User: The target is a cupin domain-containing protein from a Trueperaceae bacterium.

Target sequence: MSLTRYDLAAAFAPSESGASRKLLISAPGLKVLYLSLMPGQGMPVHNHPGCTVTIQGMVGEATVWLEGEAHRLTSQELVTFSGELSVSPRNLSDAPAGVLISLVEAPMSTP

Starting binder: SYLSPEEQAANERMFAAAHEAHRMVKNEPEKYTEEDFRRMGAGMSPKDREEFLKMARSVLRRFR

Structure prediction before any mutation:
Amino acid sequence: MSLTRYDLAAAFAPSESGASRKLLISAPGLKVLYLSLMPGQGMPVHNHPGCTVTIQGMVGEATVWLEGEAHRLTSQELVTFSGELSVSPRNLSDAPAGVLISLVEAPMSTP
Amino acid sequence: SYLSPEEQAANERMFAAAHEAHRMVKNEPEKYTEEDFRRMGAGMSPKDREEFLKMARSVLRRFR
Repeated sequence: MSLTRYDLAAAFAPSESGASRKLLISAPGLKVLYLSLMPGQGMPVHNHPGCTVTIQGMVGEATVWLEGEAHRLTSQELVTFSGELSVSPRNLSDAPAGVLISLVEAPMSTP
Repeated sequence: SYLSPEEQAANERMFAAAHEAHRMVKNEPEKYTEEDFRRMGAGMSPKDREEFLKMARSVLRRFR
């Protein structure tokens, strides 16, 4: 069995040309991506039908806009929500921000 | 879900205003009040204006 290692400090790569999305893991039922945002950047409002979403703060301060409510997210904080909900990760601060996002397909729960 | 181009543009304007509110209050913490931001959001839809004001209040609490 092989192990794949990812250096998340190296994944953080904010860009003045726009929000930076790096797809780190793409496996059956799982995507993990690193989102880097210069001040004022973000992703448009969208959702991820069929998934459970996690967003972990990595660098600086992000705002997770979820169904019309803003949720501040900093390093060491993790939020989770249904992918059916509309979300927009944003950087409303004056410094670069980074978040780690997991998209997990959410089949009907069975033991 | 997919937003129409008009809805997307309105949403982007709301977030741009929220980013500007952060800059304004951080740079001049005692200059602005919630009423100033209420006026700043006057051109937004009622829903967007209320969401903008929630963000502006949060910024005012953090830097005042």

Advisor: All structures and binding outcomes here are computed, not measured in a laboratory.

User: What happens with tryptophan in place of the binder's Ala18 and asparagine in place of His19? Both helix 1 residues touch the target's Leu92, and His19 also meets Pro39 and Gly40 and hydrogen-bonds to the Ser93 backbone.

Advisor: Predicted affinity decreases sharply, and no reliable pose emerges. Tryptophan may crowd the site, or asparagine may fill it poorly.

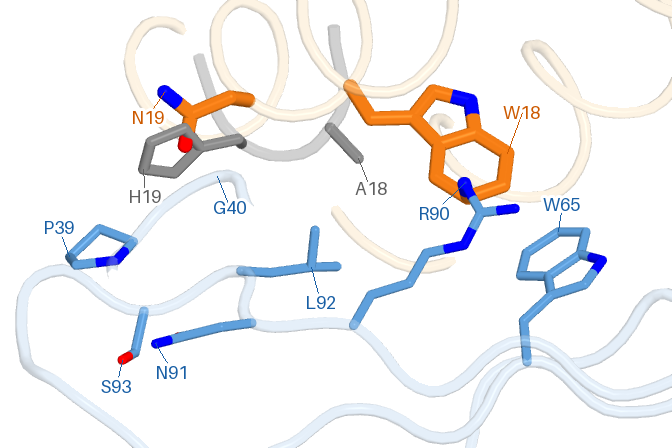
Trp18 and Asn19 near the target's Pro39 and Leu92, with old side chains gray, new ones orange and target residues blue. Throughout, dashed lines are the polar contacts of just the one model drawn; a bond that most other predictions lack is treated as absent in the text.

User: And aspartate in place of Arg62, on helix 3? The arginine forms a salt bridge with the target's Glu61 and lies against Arg72 despite their like charges.

Advisor: Predicted affinity is lower, and the binder's placement is uncertain. Aspartate probably repels the glutamate that arginine attracted.

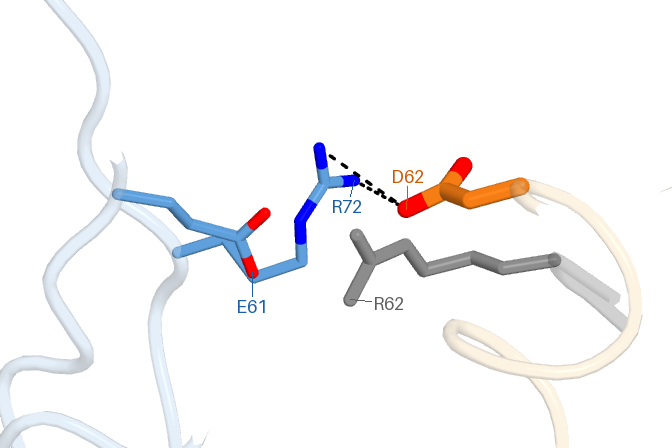
Asp62 with the target's Glu61 and Arg72.

User: What about threonine in place of His19, with glutamine in place of Glu51? That helix 3 glutamate rests on the target's Trp65 and Gly68.

Advisor: The modelled interaction gets much weaker, without a dependable pose. Threonine may be too short to reach histidine's partners, though either mutation could be responsible.

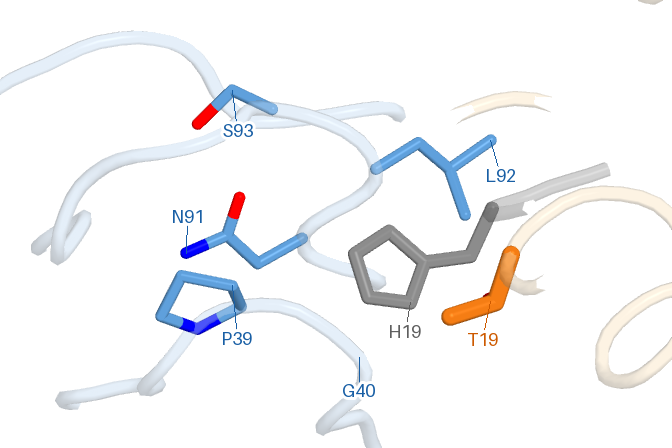
Thr19 with the target's Pro39, Leu92 and Ser93.

User: Suppose we put glutamate in place of Ser58, which has no lasting target contact on helix 3.

Advisor: The score is essentially unchanged, so the starting binder remains the working design. Glutamate only grazes the target's Arg72, apparently too little to matter.

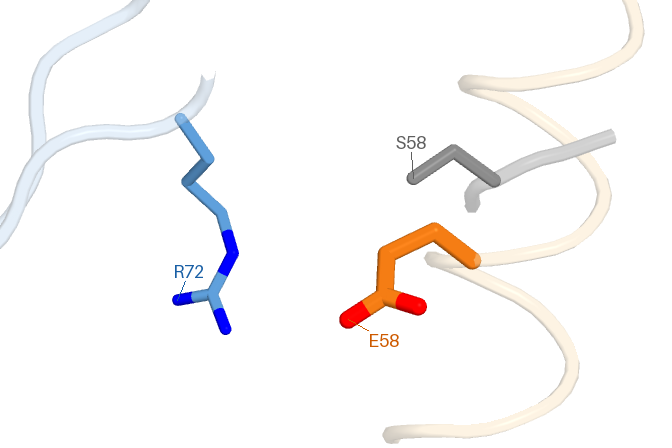
Glu58 with the target's Arg72.

User: How about glutamate in place of His19 and glutamine in place of Lys26, which pairs with the target's Asp94?

Advisor: This is predicted to weaken binding. The binder shifts pose, with Glu19 bridging to the target's Arg21 and touching Pro44 and His46, while Gln26 has no partner. Giving up both original anchors plausibly allows the move.

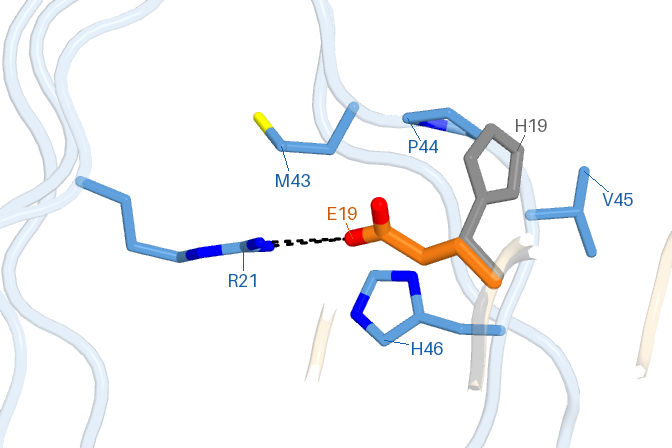
Glu19 near the target's Arg21, Pro44 and His46, with the old binder overlaid on the new pose.

User: What does isoleucine in place of Glu12 do? This helix 1 glutamate makes a salt bridge with the target's Arg90.

Advisor: The variant is far inferior by the score and has no trustworthy pose. Isoleucine cannot pair with arginine, which suggests that the bridge helps position the helix.

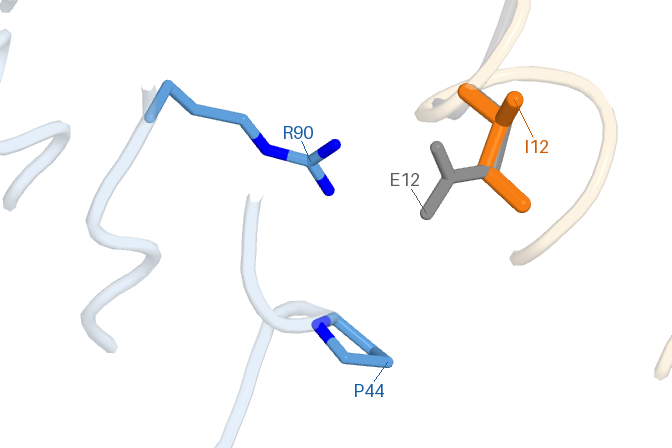
Ile12 near the target's Pro44 and Arg90, with the variant overlaid on the earlier pose.

User: Take glutamine in place of both Glu51 and Arg62, the neighbours of the target's Trp65 and Glu61 respectively.

Advisor: The modelled interaction gets weaker. Gln51 keeps glutamate's contacts, Gln62 hydrogen-bonds to the target's Glu61, and the binder's Lys54 gains a salt bridge to Glu69. Losing the charge at 62 is a plausible cause.

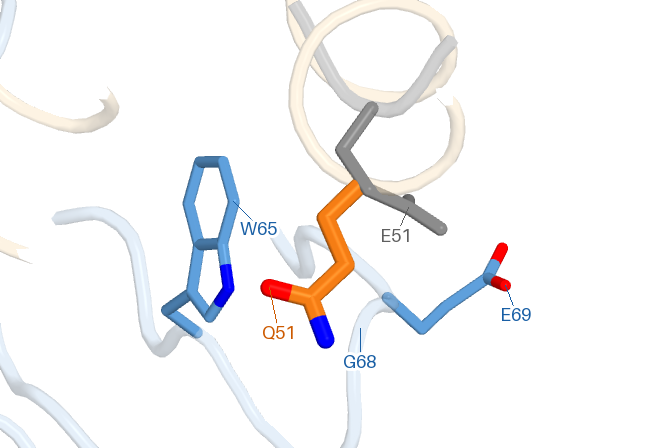
Gln51 with the target's Trp65, Gly68 and Glu69.

User: And tryptophan in place of Met14, with glutamate in place of Phe15? On helix 1, Met14 brushes the target's Trp65, while Phe15 sits against Trp65, Ser88 and Arg90.

Advisor: Predicted affinity is much lower, and the pose is unresolved. A charge probably substitutes poorly for the ring covering this strand surface, though bulk at 14 may also hurt.

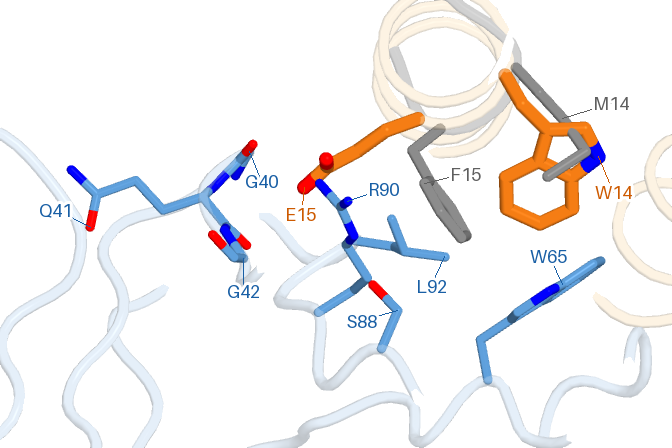
Trp14 and Glu15 near the target's Trp65 and Arg90, with the variant overlaid on the earlier pose.

User: What about leucine in place of Asn11 and glutamine in place of Glu30? Asn11, on helix 1, skims the target's Val45, and Glu30 is in a loop without target contacts.

Advisor: Predicted affinity increases, and this becomes the working design. Leu11 packs against the target's Trp65, while Gln30 stays free. The nonpolar contact may outweigh the lost packing of the binder's Ala18 on Leu92 and Glu51 on Gly68, but neither mutation is tested alone.

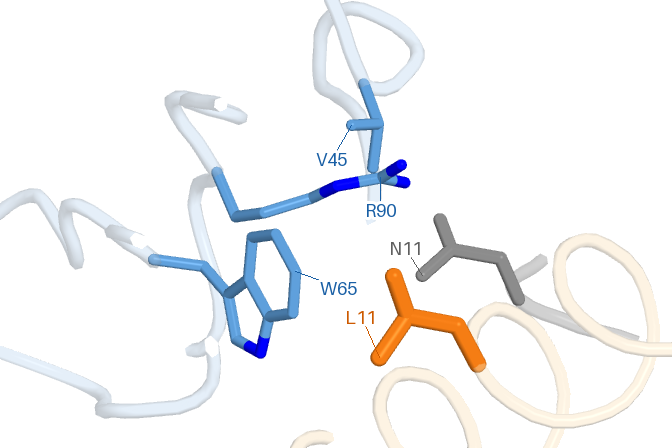
Leu11 with the target's Val45, Trp65 and Arg90.

User: Now tryptophan in place of Phe15 and alanine in place of Arg62? Here Phe15 touches the target's Trp65, Arg90 and Leu92, and Arg62 still pairs with Glu61.

Advisor: The modelled interaction gets far weaker. Trp15 keeps the target's Trp65 and Arg90 but misses Leu92, and Ala62 reaches nothing. The missing salt bridge likely contributes.

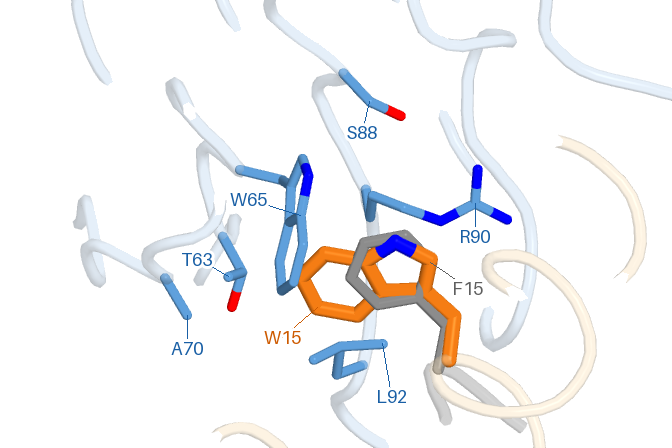
Trp15 with the target's Trp65, Arg90 and Leu92.

User: What of tyrosine in place of His19, which still packs among the target's loops and bonds to Ser93?

Advisor: By the score, it is inferior. Tyrosine retains the target's Pro39, Gly40 and Leu92 but loses the backbone hydrogen bond, although the binder's Gln8 gains one to Val45. A ring alone seems insufficient without histidine's well-placed nitrogen.

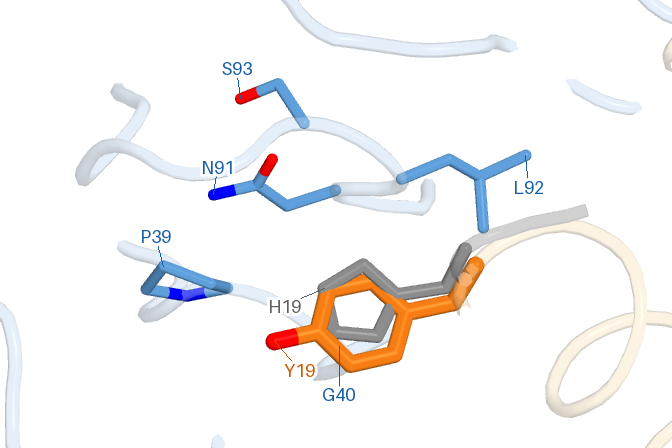
Tyr19 with the target's Pro39, Leu92 and Ser93.

User: Consider phenylalanine in place of the loop residue Met44 and glutamate in place of Ser58. Neither old residue holds a target contact.

Advisor: The pair is predicted to strengthen binding and joins the working design. Glu58 now forms a salt bridge with the target's Arg72, while Phe44 stays off the target. Since Glu58 alone made no difference earlier, Phe44 may help indirectly, though the background has also changed.

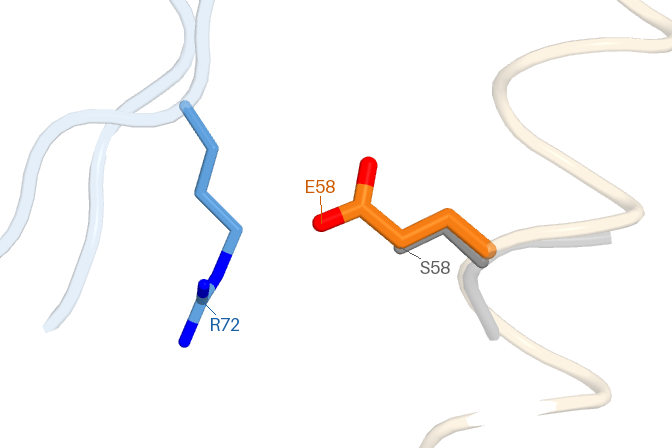
Glu58 with the target's Arg72.

User: And methionine back in place of Phe44, with isoleucine in place of Glu51? Glu51 now touches the target's Glu69 and Ala70, hydrogen-bonding to the latter's backbone.

Advisor: Predicted affinity decreases. Met44 makes no contact, and Ile51 meets only the target's Gly68. Isoleucine's inability to form that hydrogen bond may matter, as may the reversal at 44.

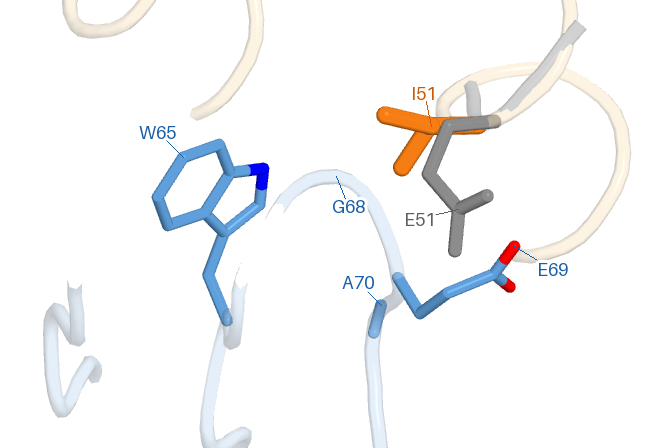
Ile51 with the target's Gly68, Glu69 and Ala70.

User: How do arginine in place of His22 and glutamate in place of Lys54 fare? His22, on helix 1, leans on the target's Ser93, and Lys54 currently has no steady partner.

Advisor: The variant is markedly inferior by the score, with no credible pose. Arginine may fit that loop poorly, or Glu54 may repel the target's Glu69.

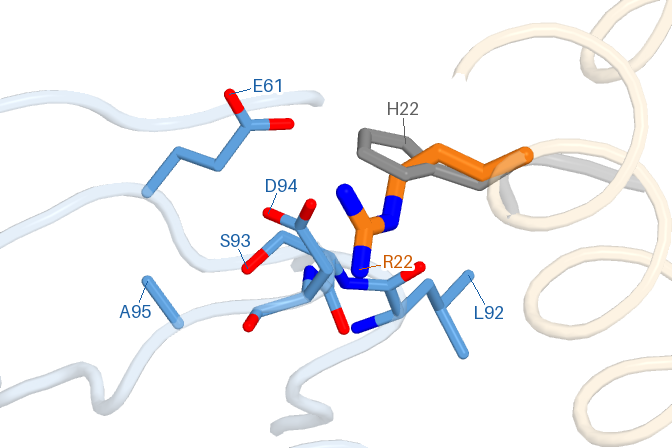
Arg22 near the target's Ser93 and Asp94, with the variant overlaid on the earlier pose.

User: What about threonine in place of Phe15 and leucine in place of Ala18? Phe15 covers the target's Trp65, Ser88, Arg90 and Leu92, and Ala18 just reaches Leu92.

Advisor: Predicted affinity decreases steeply, and the binder's position becomes unclear. Threonine probably leaves much of that surface uncovered, and leucine could add crowding.

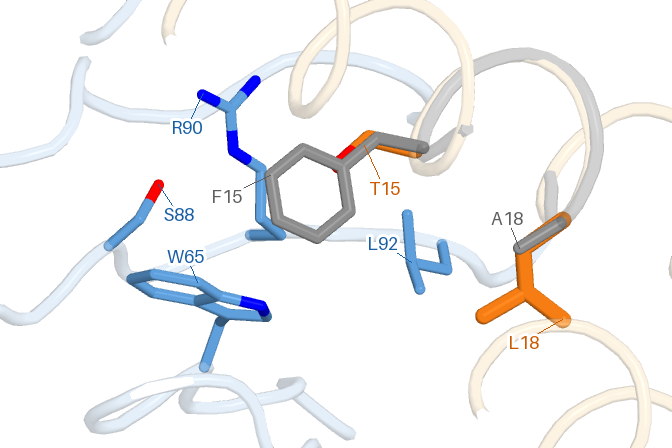
Thr15 and Leu18 near the target's Trp65 and Leu92, with the variant overlaid on the earlier pose.

User: And asparagine in place of Gln8, with serine in place of Glu51? Gln8 brushes the target's Pro44 and Val45, while Glu51 lies along Glu69 and Ala70.

Advisor: Predicted affinity is higher, so both enter the working design. Asn8 remains peripheral, while Ser51 hydrogen-bonds to the target's Trp65 and Gly68 backbone. The binder's Leu11, Met14 and Ala18 gain packing on Val45, Trp65 and Leu92 respectively, although Glu58 loses its bridge. The smaller side chains may permit closer seating.

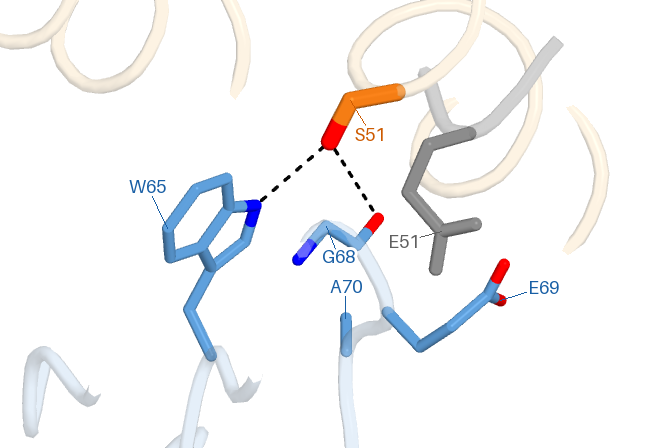
Ser51 with the target's Trp65, Gly68 and Ala70.

User: What happens with tyrosine in place of Met55, which touches the target's Ala70 from helix 3?

Advisor: The modelled interaction gets stronger, and the working design takes this mutation. Tyr55 spans the target's Trp65, Ala70 and Leu92, so its broad ring likely covers more nonpolar surface. The binder's Ser51 now packs against Trp65 and Gly68 but loses its hydrogen bond to Trp65, and Leu11 leaves that tryptophan.

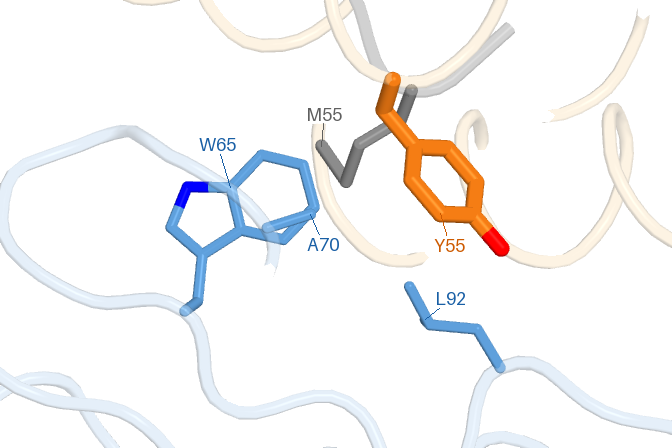
Tyr55 with the target's Trp65, Ala70 and Leu92.

User: How about arginine in place of Tyr2 and tryptophan in place of Phe15? Tyr2, in the opening loop, contacts the target's Val45, His46 and Asn47 and hydrogen-bonds to Ser86. Phe15 meets Val45, Trp65, Ser88 and Arg90.

Advisor: Together they are predicted to weaken binding. Trp15 keeps those partners, but Arg2 finds none, so losing tyrosine is the likelier cause. The binder's Leu11 and Ser51 also lose some packing, and His22 loses a hydrogen bond to the target's Leu92 backbone.

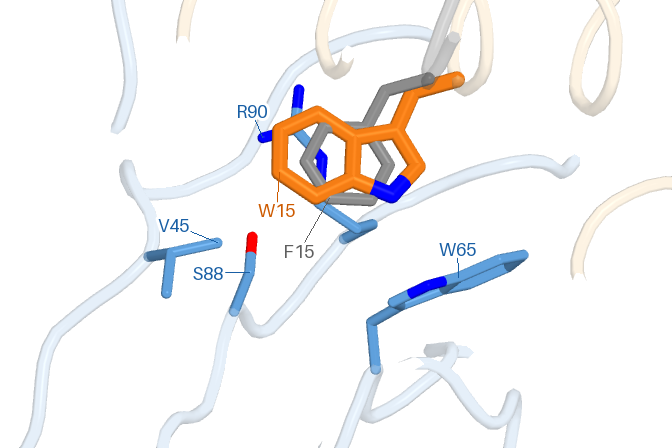
Trp15 with the target's Val45, Trp65, Ser88 and Arg90.

User: Which design is best overall, and what does this target want?

Advisor: The best carries Asn8, Leu11, Gln30, Phe44, Ser51, Tyr55 and Glu58. Its predicted affinity is far higher than the start's, and its interface is modelled with confidence.

Final sequence: SYLSPEENAALERMFAAAHEAHRMVKNEPQKYTEEDFRRMGAGFSPKDRESFLKYAREVLRRFR

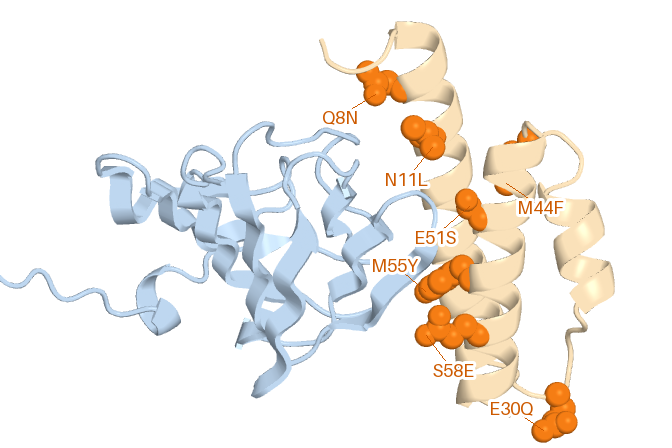
The final complex, with the target pale blue, the binder pale orange and side chains changed from the start as orange spheres.

The predictions favor covering the target's Val45, Trp65 and Leu92 with nonpolar and aromatic side chains, notably the binder's Leu11, Phe15 and Tyr55, with Tyr2 along the Val45 loop. They favor histidines at binder positions 19 and 22 for backbone hydrogen bonds, and a small polar residue at 51. Around these, the binder's Glu12, Lys26, Lys54 and Arg62 complement the target's Arg90, Asp94, Glu69 and Glu61 respectively.

They disfavor replacing the binder's His19 or removing the charges at 12 and 62. Polar residues at 15 and bulk at 18 also look unfavorable, though that evidence comes only from paired mutations.